# A minibinder against a Pseudomonas DUF4376 domain-containing protein

A loop valine is the landmark of this site on the DUF4376 domain-containing protein from Pseudomonas. The third helix of the 86-residue starting minibinder settles around it, while the fourth helix and the loop between them meet a neighboring target helix. All complexes here are modeled, and the binding outcomes are predictions drawn from them, not measurements.

Target sequence: MAKVPCTEVLNFVSIARQAGSTGDEAIRFDGEFLYVDDVEQAPLEAALLAYDPLADERDRSASRIAARRYMAEVGGISVNSMRINTDDRSKLLINGAAVEAMLDPGYVLRWKAEDGFVDLTAQQVIAVARAVRAHVQACFDREAALLAELAAGTFTEDLLEEGWPNG

Starting binder: GKEELYKKILDFLEKEKAKVKAKSNKKFIEKMIKFLKELKEKGFKSVAELNMALFKLREEVSGIQALKIFLKFNKMIQKYFKEIKQ

This is the structural model for those sequences.
Amino acid sequence: MAKVPCTEVLNFVSIARQAGSTGDEAIRFDGEFLYVDDVEQAPLEAALLAYDPLADERDRSASRIAARRYMAEVGGISVNSMRINTDDRSKLLINGAAVEAMLDPGYVLRWKAEDGFVDLTAQQVIAVARAVRAHVQACFDREAALLAELAAGTFTEDLLEEGWPNG
Amino acid sequence: GKEELYKKILDFLEKEKAKVKAKSNKKFIEKMIKFLKELKEKGFKSVAELNMALFKLREEVSGIQALKIFLKFNKMIQKYFKEIKQ
């Protein structure tokens, strides 16, 4: 258990994590003291002294950008009026089907859509796989662009909701 | 005095609000202005209560520009609170 006086308003969760805290209920701030139940005093004092709020905010923003990219990545797409799931499992199944479709032009995939099963020709399977790949790439391209804004000091919360592929 | 510090903080926030282009940054600065007005009108019982309220506002910071503005705001708010209590 560690207790440090603190007259500044800081990101105490980040500081406690830097000191080795892993518990969500371990961190308390009463306006004058920071208490961290699951760390030693010296590591907490060192983390507080070393705390860089600008570096911390850059890291937090990067994590939010990655989370938003993942939401867009797995949010699904439309291909020729057909809604395609892009969650991790669906992407794996589509990639496997695309490999078979490239090896066998007569391949037909029985695909479970929201409104029931549809049959996809090998050519259609390849087109879906290519659309999913393009969607994922566009998501990562947007993430890279936002990280560049962050590095330049021009990232804002407004940008977090903009520019993602719509599916 | 305390009235001069209040005006200085308000002028700083209005100037920063005019400079920022992002809607999110303008909105956050408006929250800081609201905080300042509430501090003047209602006050806080202690520096501990002030810091807890500032911590809640700190949690709404998003982005480097907003953080830099908040850090300056916090320093000025601490000086202003000392004048109110003294």

Each round makes one substitution in the parent, the best design so far.

## Round 1: V47I

We'd call V47I neutral for predicted binding to the target. On binder helix 3, V47 only grazes target E32. The larger isoleucine rests against that glutamate, and binder M52 picks up contact with target F29. The added contact brings no evident benefit, and the parent keeps V47.

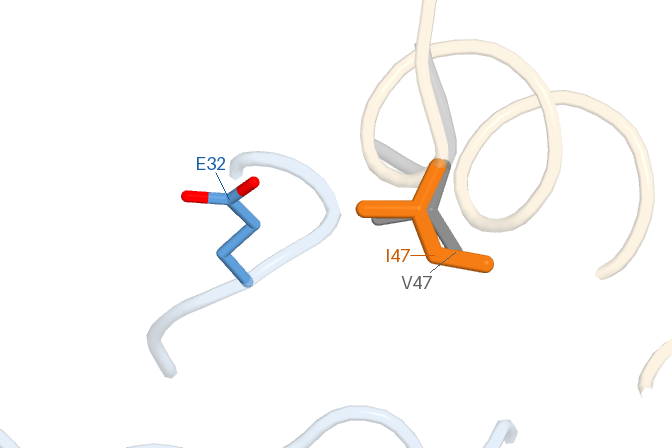
Binder V47I beside target E32, with the old side chain in gray, the new one in orange and the target in blue. In every panel, a dashed line is a polar contact in that particular model; the text counts only contacts that most of the models share.

## Round 2: M52I

M52I yields a binder that is predicted to grip the target more firmly than the parent does. This helix 3 position lies against target D30 before and after, so no new partner explains the gain. Isoleucine is branched and less flexible than methionine, and may give up less freedom on binding. M52I is carried forward.

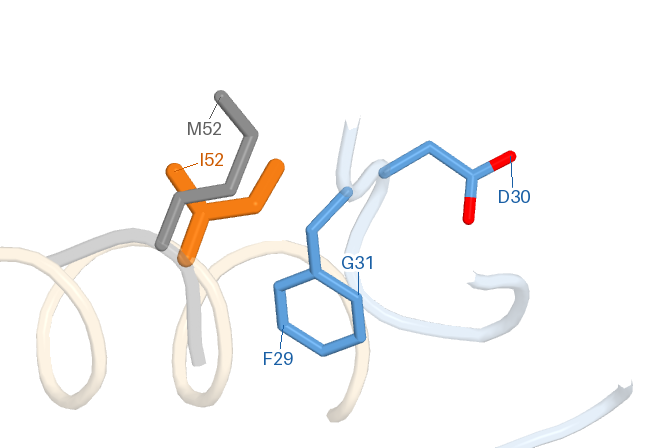
Binder M52I with target F29, D30 and G31.

## Round 3: F55L

Against this target, the F55L variant is a better binder than the parent in the model. In the parent, helix 3 residue F55 contacts target F12 and F29. Leucine keeps both and also meets target V9, suiting this nonpolar patch.

Nearby, binder R58 gains a hydrogen bond to the target V9 backbone, touches target L10 and is no longer close to the like charge of target R60. Some of the benefit may therefore be indirect. F55L joins the parent.

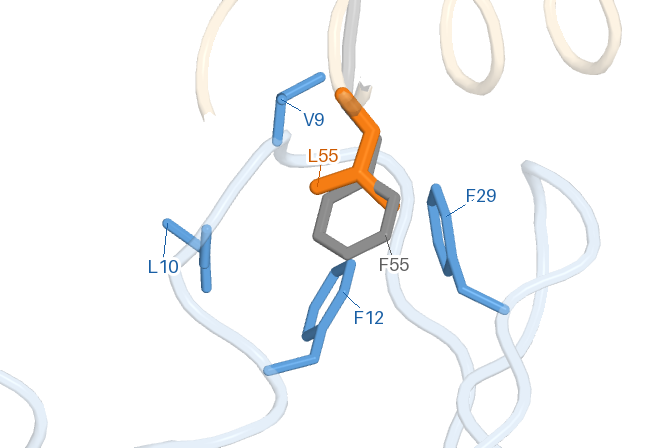
Binder F55L with target V9, L10, F12 and F29.

## Round 4: A22K

The A22K variant's predicted affinity for the target drops sharply. Binder A22, in the loop before helix 2, sits against target T156, whereas lysine only brushes target D158. The pose shifts: binder K23 and S24 lose their backbone hydrogen bonds to target D158, and S24 leaves target E157. A small side chain probably lets this stretch of backbone approach closely enough to bond. The parent keeps A22.

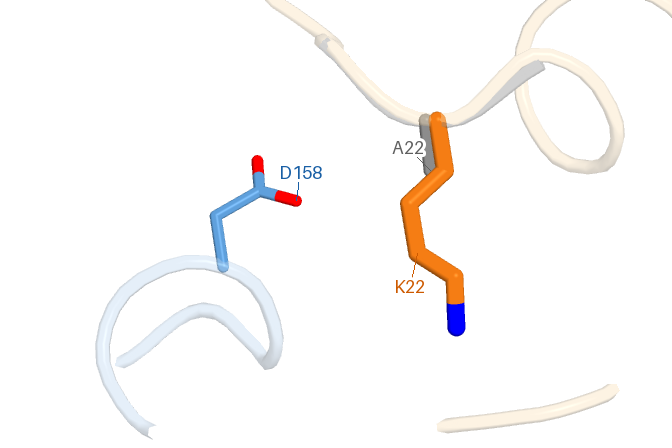
Binder A22K near target D158, with the old binder laid onto the new pose.

## Round 5: I52Y

Adding I52Y to the binder is expected to make binding much weaker. Isoleucine rests on target D30, while tyrosine gives that up and only skims target F29. Binder L55 loses target F29, and binder R58 loses target L10 and its bond to the target V9 backbone while nearing target R60.

A new contact between binder V47 and target E32 does not compensate. The rigid ring plausibly fits poorly where isoleucine and methionine can lie. I52 stays.

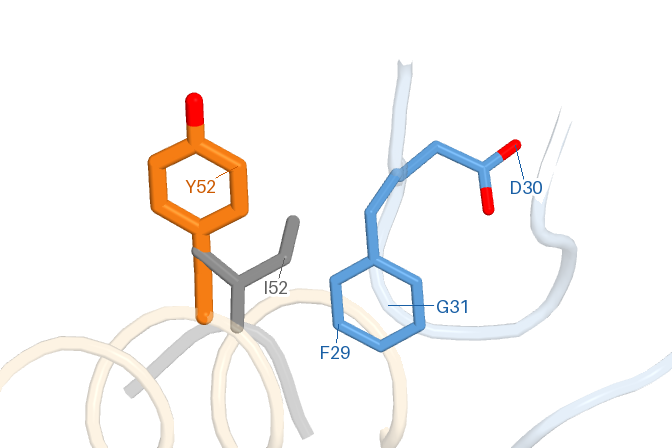
Binder I52Y with target F29, D30 and G31.

## Round 6: R58Y

Judged against the parent, R58Y confers diminished binding in the prediction. Binder R58, on helix 3, lies along target V9, L10 and N11 and hydrogen-bonds to both the V9 backbone and target Y51. Tyrosine preserves the packing and the Y51 bond but lacks the backbone bond. Its lone hydroxyl probably cannot replace the spread of donors on arginine's guanidinium group. The parent keeps its arginine.

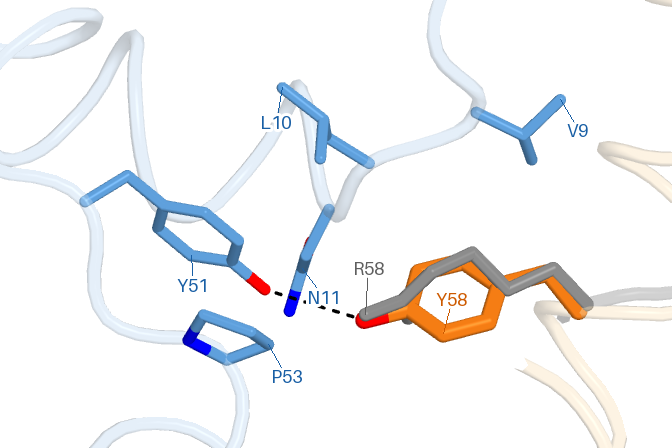
Binder R58Y with target V9, L10, N11, Y51 and P53.

## Round 7: R58F

We'd call R58F a heavy loser for predicted binding. The variant cannot be placed reliably on the target, so there are no new contacts to compare with arginine's. Phenylalanine has no polar group to offer target Y51 or the target V9 backbone. The order of arginine, then tyrosine, then phenylalanine suggests that hydrogen bonding matters at this position. Binder R58 stays.

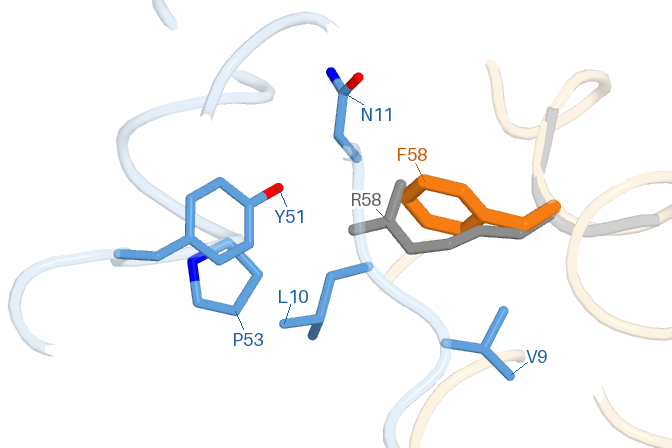
Binder R58F laid onto the earlier design's pose, with target V9, L10, N11, Y51 and P53.

## Round 8: L55Y

L55Y yields a binder that is expected to grip the target about as firmly as the parent does. Like leucine, tyrosine contacts target V9, F12 and F29. Binder R58 loses its bond to the target V9 backbone and approaches target R60, while binder S24 loses contact with target E157 and its backbone bond to target D158.

The contacts do not explain why these losses cost so little. Since tyrosine is tolerated, leucine's earlier advantage over phenylalanine is unlikely to be size alone. The parent retains L55.

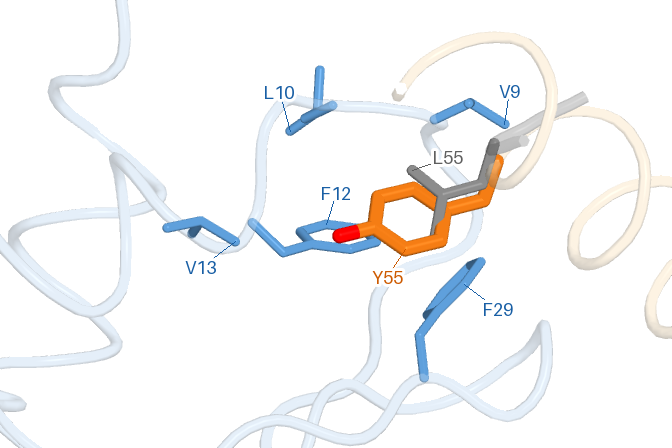
Binder L55Y with target V9, L10, F12, V13 and F29.

## Round 9: S62R

For this target, the S62R variant is modeled as a better binder than the parent. In the loop between binder helices 3 and 4, serine hydrogen-bonds to target R64 and E157. Arginine lies against both without those bonds, bringing its positive charge near target R60 and R64. Binder R58 also nears target R60, and binder S24 loses target E157.

Much of this looks unfavorable, so the contacts explain the gain poorly. Packing by the long, flexible side chain may outweigh the repulsion, which the acidic target E157 could soften. S62R is carried forward.

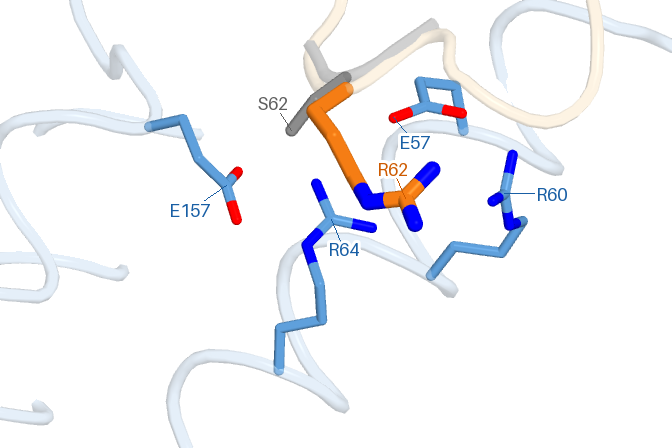
Binder S62R with target E57, R60, R64 and E157.

## Round 10: L67F

The L67F variant's computed affinity for the target falls steeply. On binder helix 4, leucine and phenylalanine both sit against target P53, L54 and E57, so the contacts alone do not account for the drop. Shape is a likely cause, as a broad, flat ring may not nest against this target helix the way leucine does. The parent keeps L67.

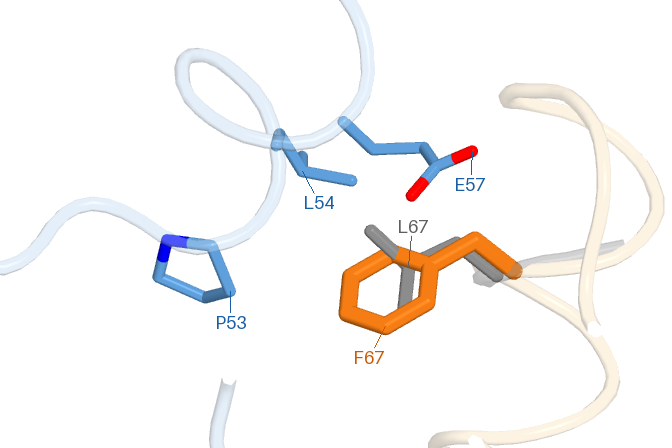
Binder L67F with target P53, L54 and E57.

## Round 11: L55V

Adding L55V to the binder should leave predicted binding about the same. Although shorter than leucine, valine still reaches target V9, F12 and F29, which may be all this position needs.

Other contacts are exchanged. Binder I52 gains target G31 and binder N74 gains target V9, while binder A48 loses target E32 and binder N51 loses both its packing and its hydrogen bond with target G31. L55 remains in the parent.

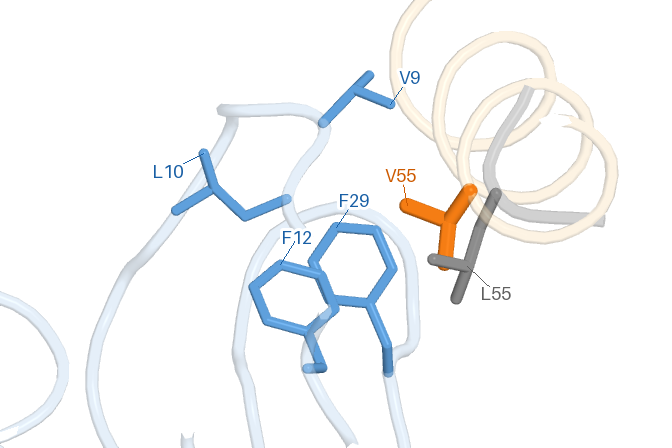
Binder L55V with target V9, L10, F12 and F29.

## Round 12: R62W

Judged against the parent, R62W confers greatly diminished binding in the model. Tryptophan keeps arginine's contacts with target R64 and E157, adds target L160 and removes this position's like-charge pairings, so the contacts give no clear reason for the loss. A bulky, rigid and largely nonpolar ring may suit this charged surface less well than either serine or arginine. Binder R62 stays.

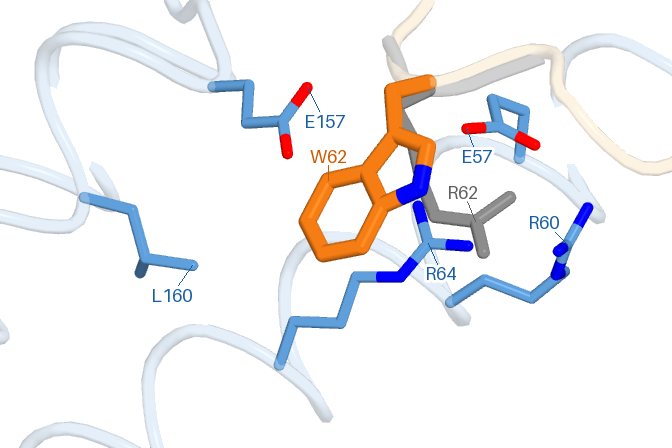
Binder R62W with target E57, R60, R64, E157 and L160.

## Round 13: L54K

We'd call L54K neutral for predicted binding. Binder L54, on helix 3, touches target V9, and lysine does too, probably through the hydrocarbon part of its side chain. Binder N51 and L55 lose contact with that valine, and binder R58 loses its bond to the valine's backbone, all without an evident penalty. The parent keeps its leucine.

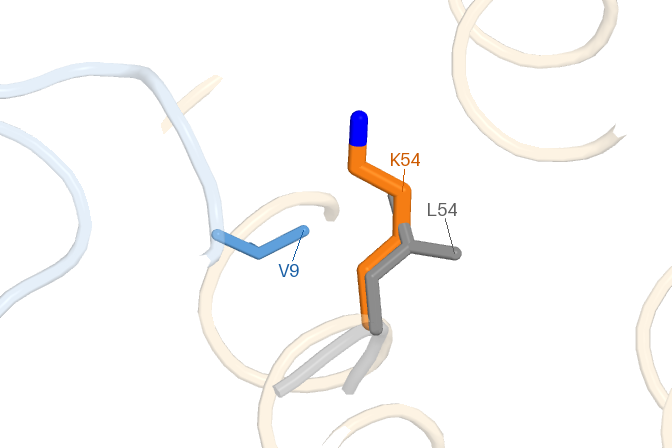
Binder L54K beside target V9.

## Round 14: E14K

E14K yields a binder that is predicted to hold the target about as firmly as the parent does. Neither glutamate nor lysine makes lasting contact with the target from this helix 1 position, which probably explains why reversing the charge matters so little. Binder E14 is retained.

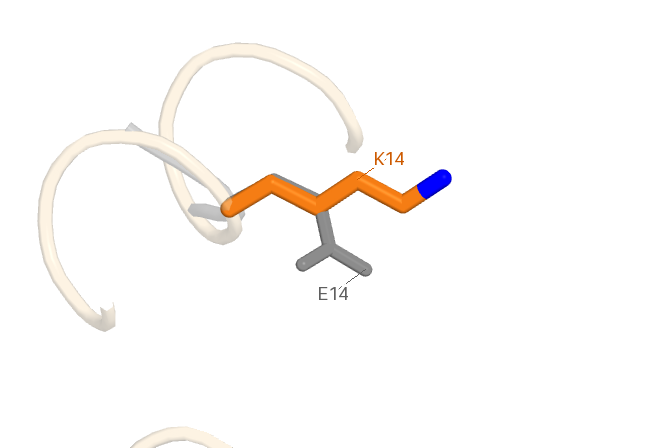
Binder E14K, with no target residue close enough to be drawn.

## Round 15: F70W

Toward the target, the F70W variant is predicted to be about as good a binder as the parent. Either aromatic ring reaches target V9 from binder helix 4. With tryptophan, binder R58 loses target L10 and N11 along with its bond to the target V9 backbone, and the contacts do not show what offsets this. The parent keeps F70.

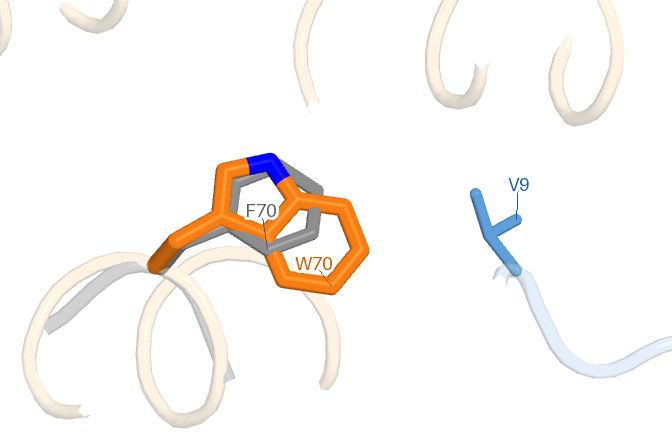
Binder F70W beside target V9.

## The design with M52I, F55L and S62R

The best design overall carries M52I, F55L and S62R. It is predicted to bind far better than the starting binder, and its interface is modeled with confidence.

Final binder: GKEELYKKILDFLEKEKAKVKAKSNKKFIEKMIKFLKELKEKGFKSVAELNIALLKLREEVRGIQALKIFLKFNKMIQKYFKEIKQ

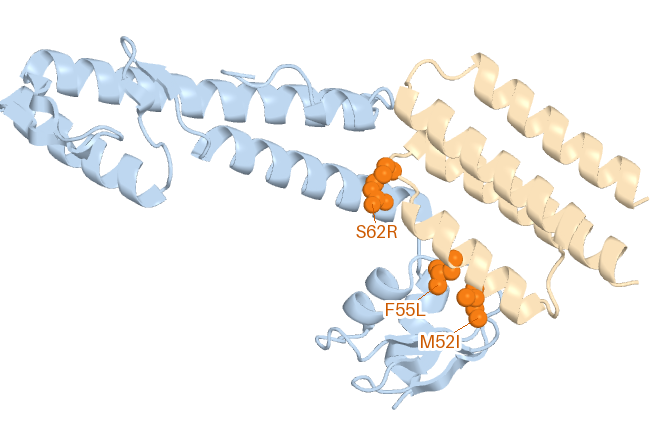
The whole final complex, with the target in pale blue, the binder in pale orange and the side chains from M52I, F55L and S62R as orange spheres.

## What this target wants from a binder

Along binder helix 3, the predictions favor nonpolar cover for target V9, F12 and F29, with binder A48 and N51 set against the target loop around G31. At binder position 55, leucine beats phenylalanine, while valine and tyrosine do about as well as leucine. Binder position 52 is more selective, preferring isoleucine to methionine and strongly disfavoring tyrosine.

The predictions also favor arginine at binder positions 58 and 62. The first hydrogen-bonds to target Y51 and the target V9 backbone, though several neutral variants lose the backbone bond. The second lies against target R64 and E157 despite the nearby positive charge.

At the flanks, the models favor a small alanine at binder position 22, beside the backbone bonds to target D158, and leucine at binder position 67, which joins binder I64 against the target helix. They argue against lysine at binder position 22 and against the aromatic rings tried at binder positions 52, 58, 62 and 67, even where a ring keeps the same packing partners.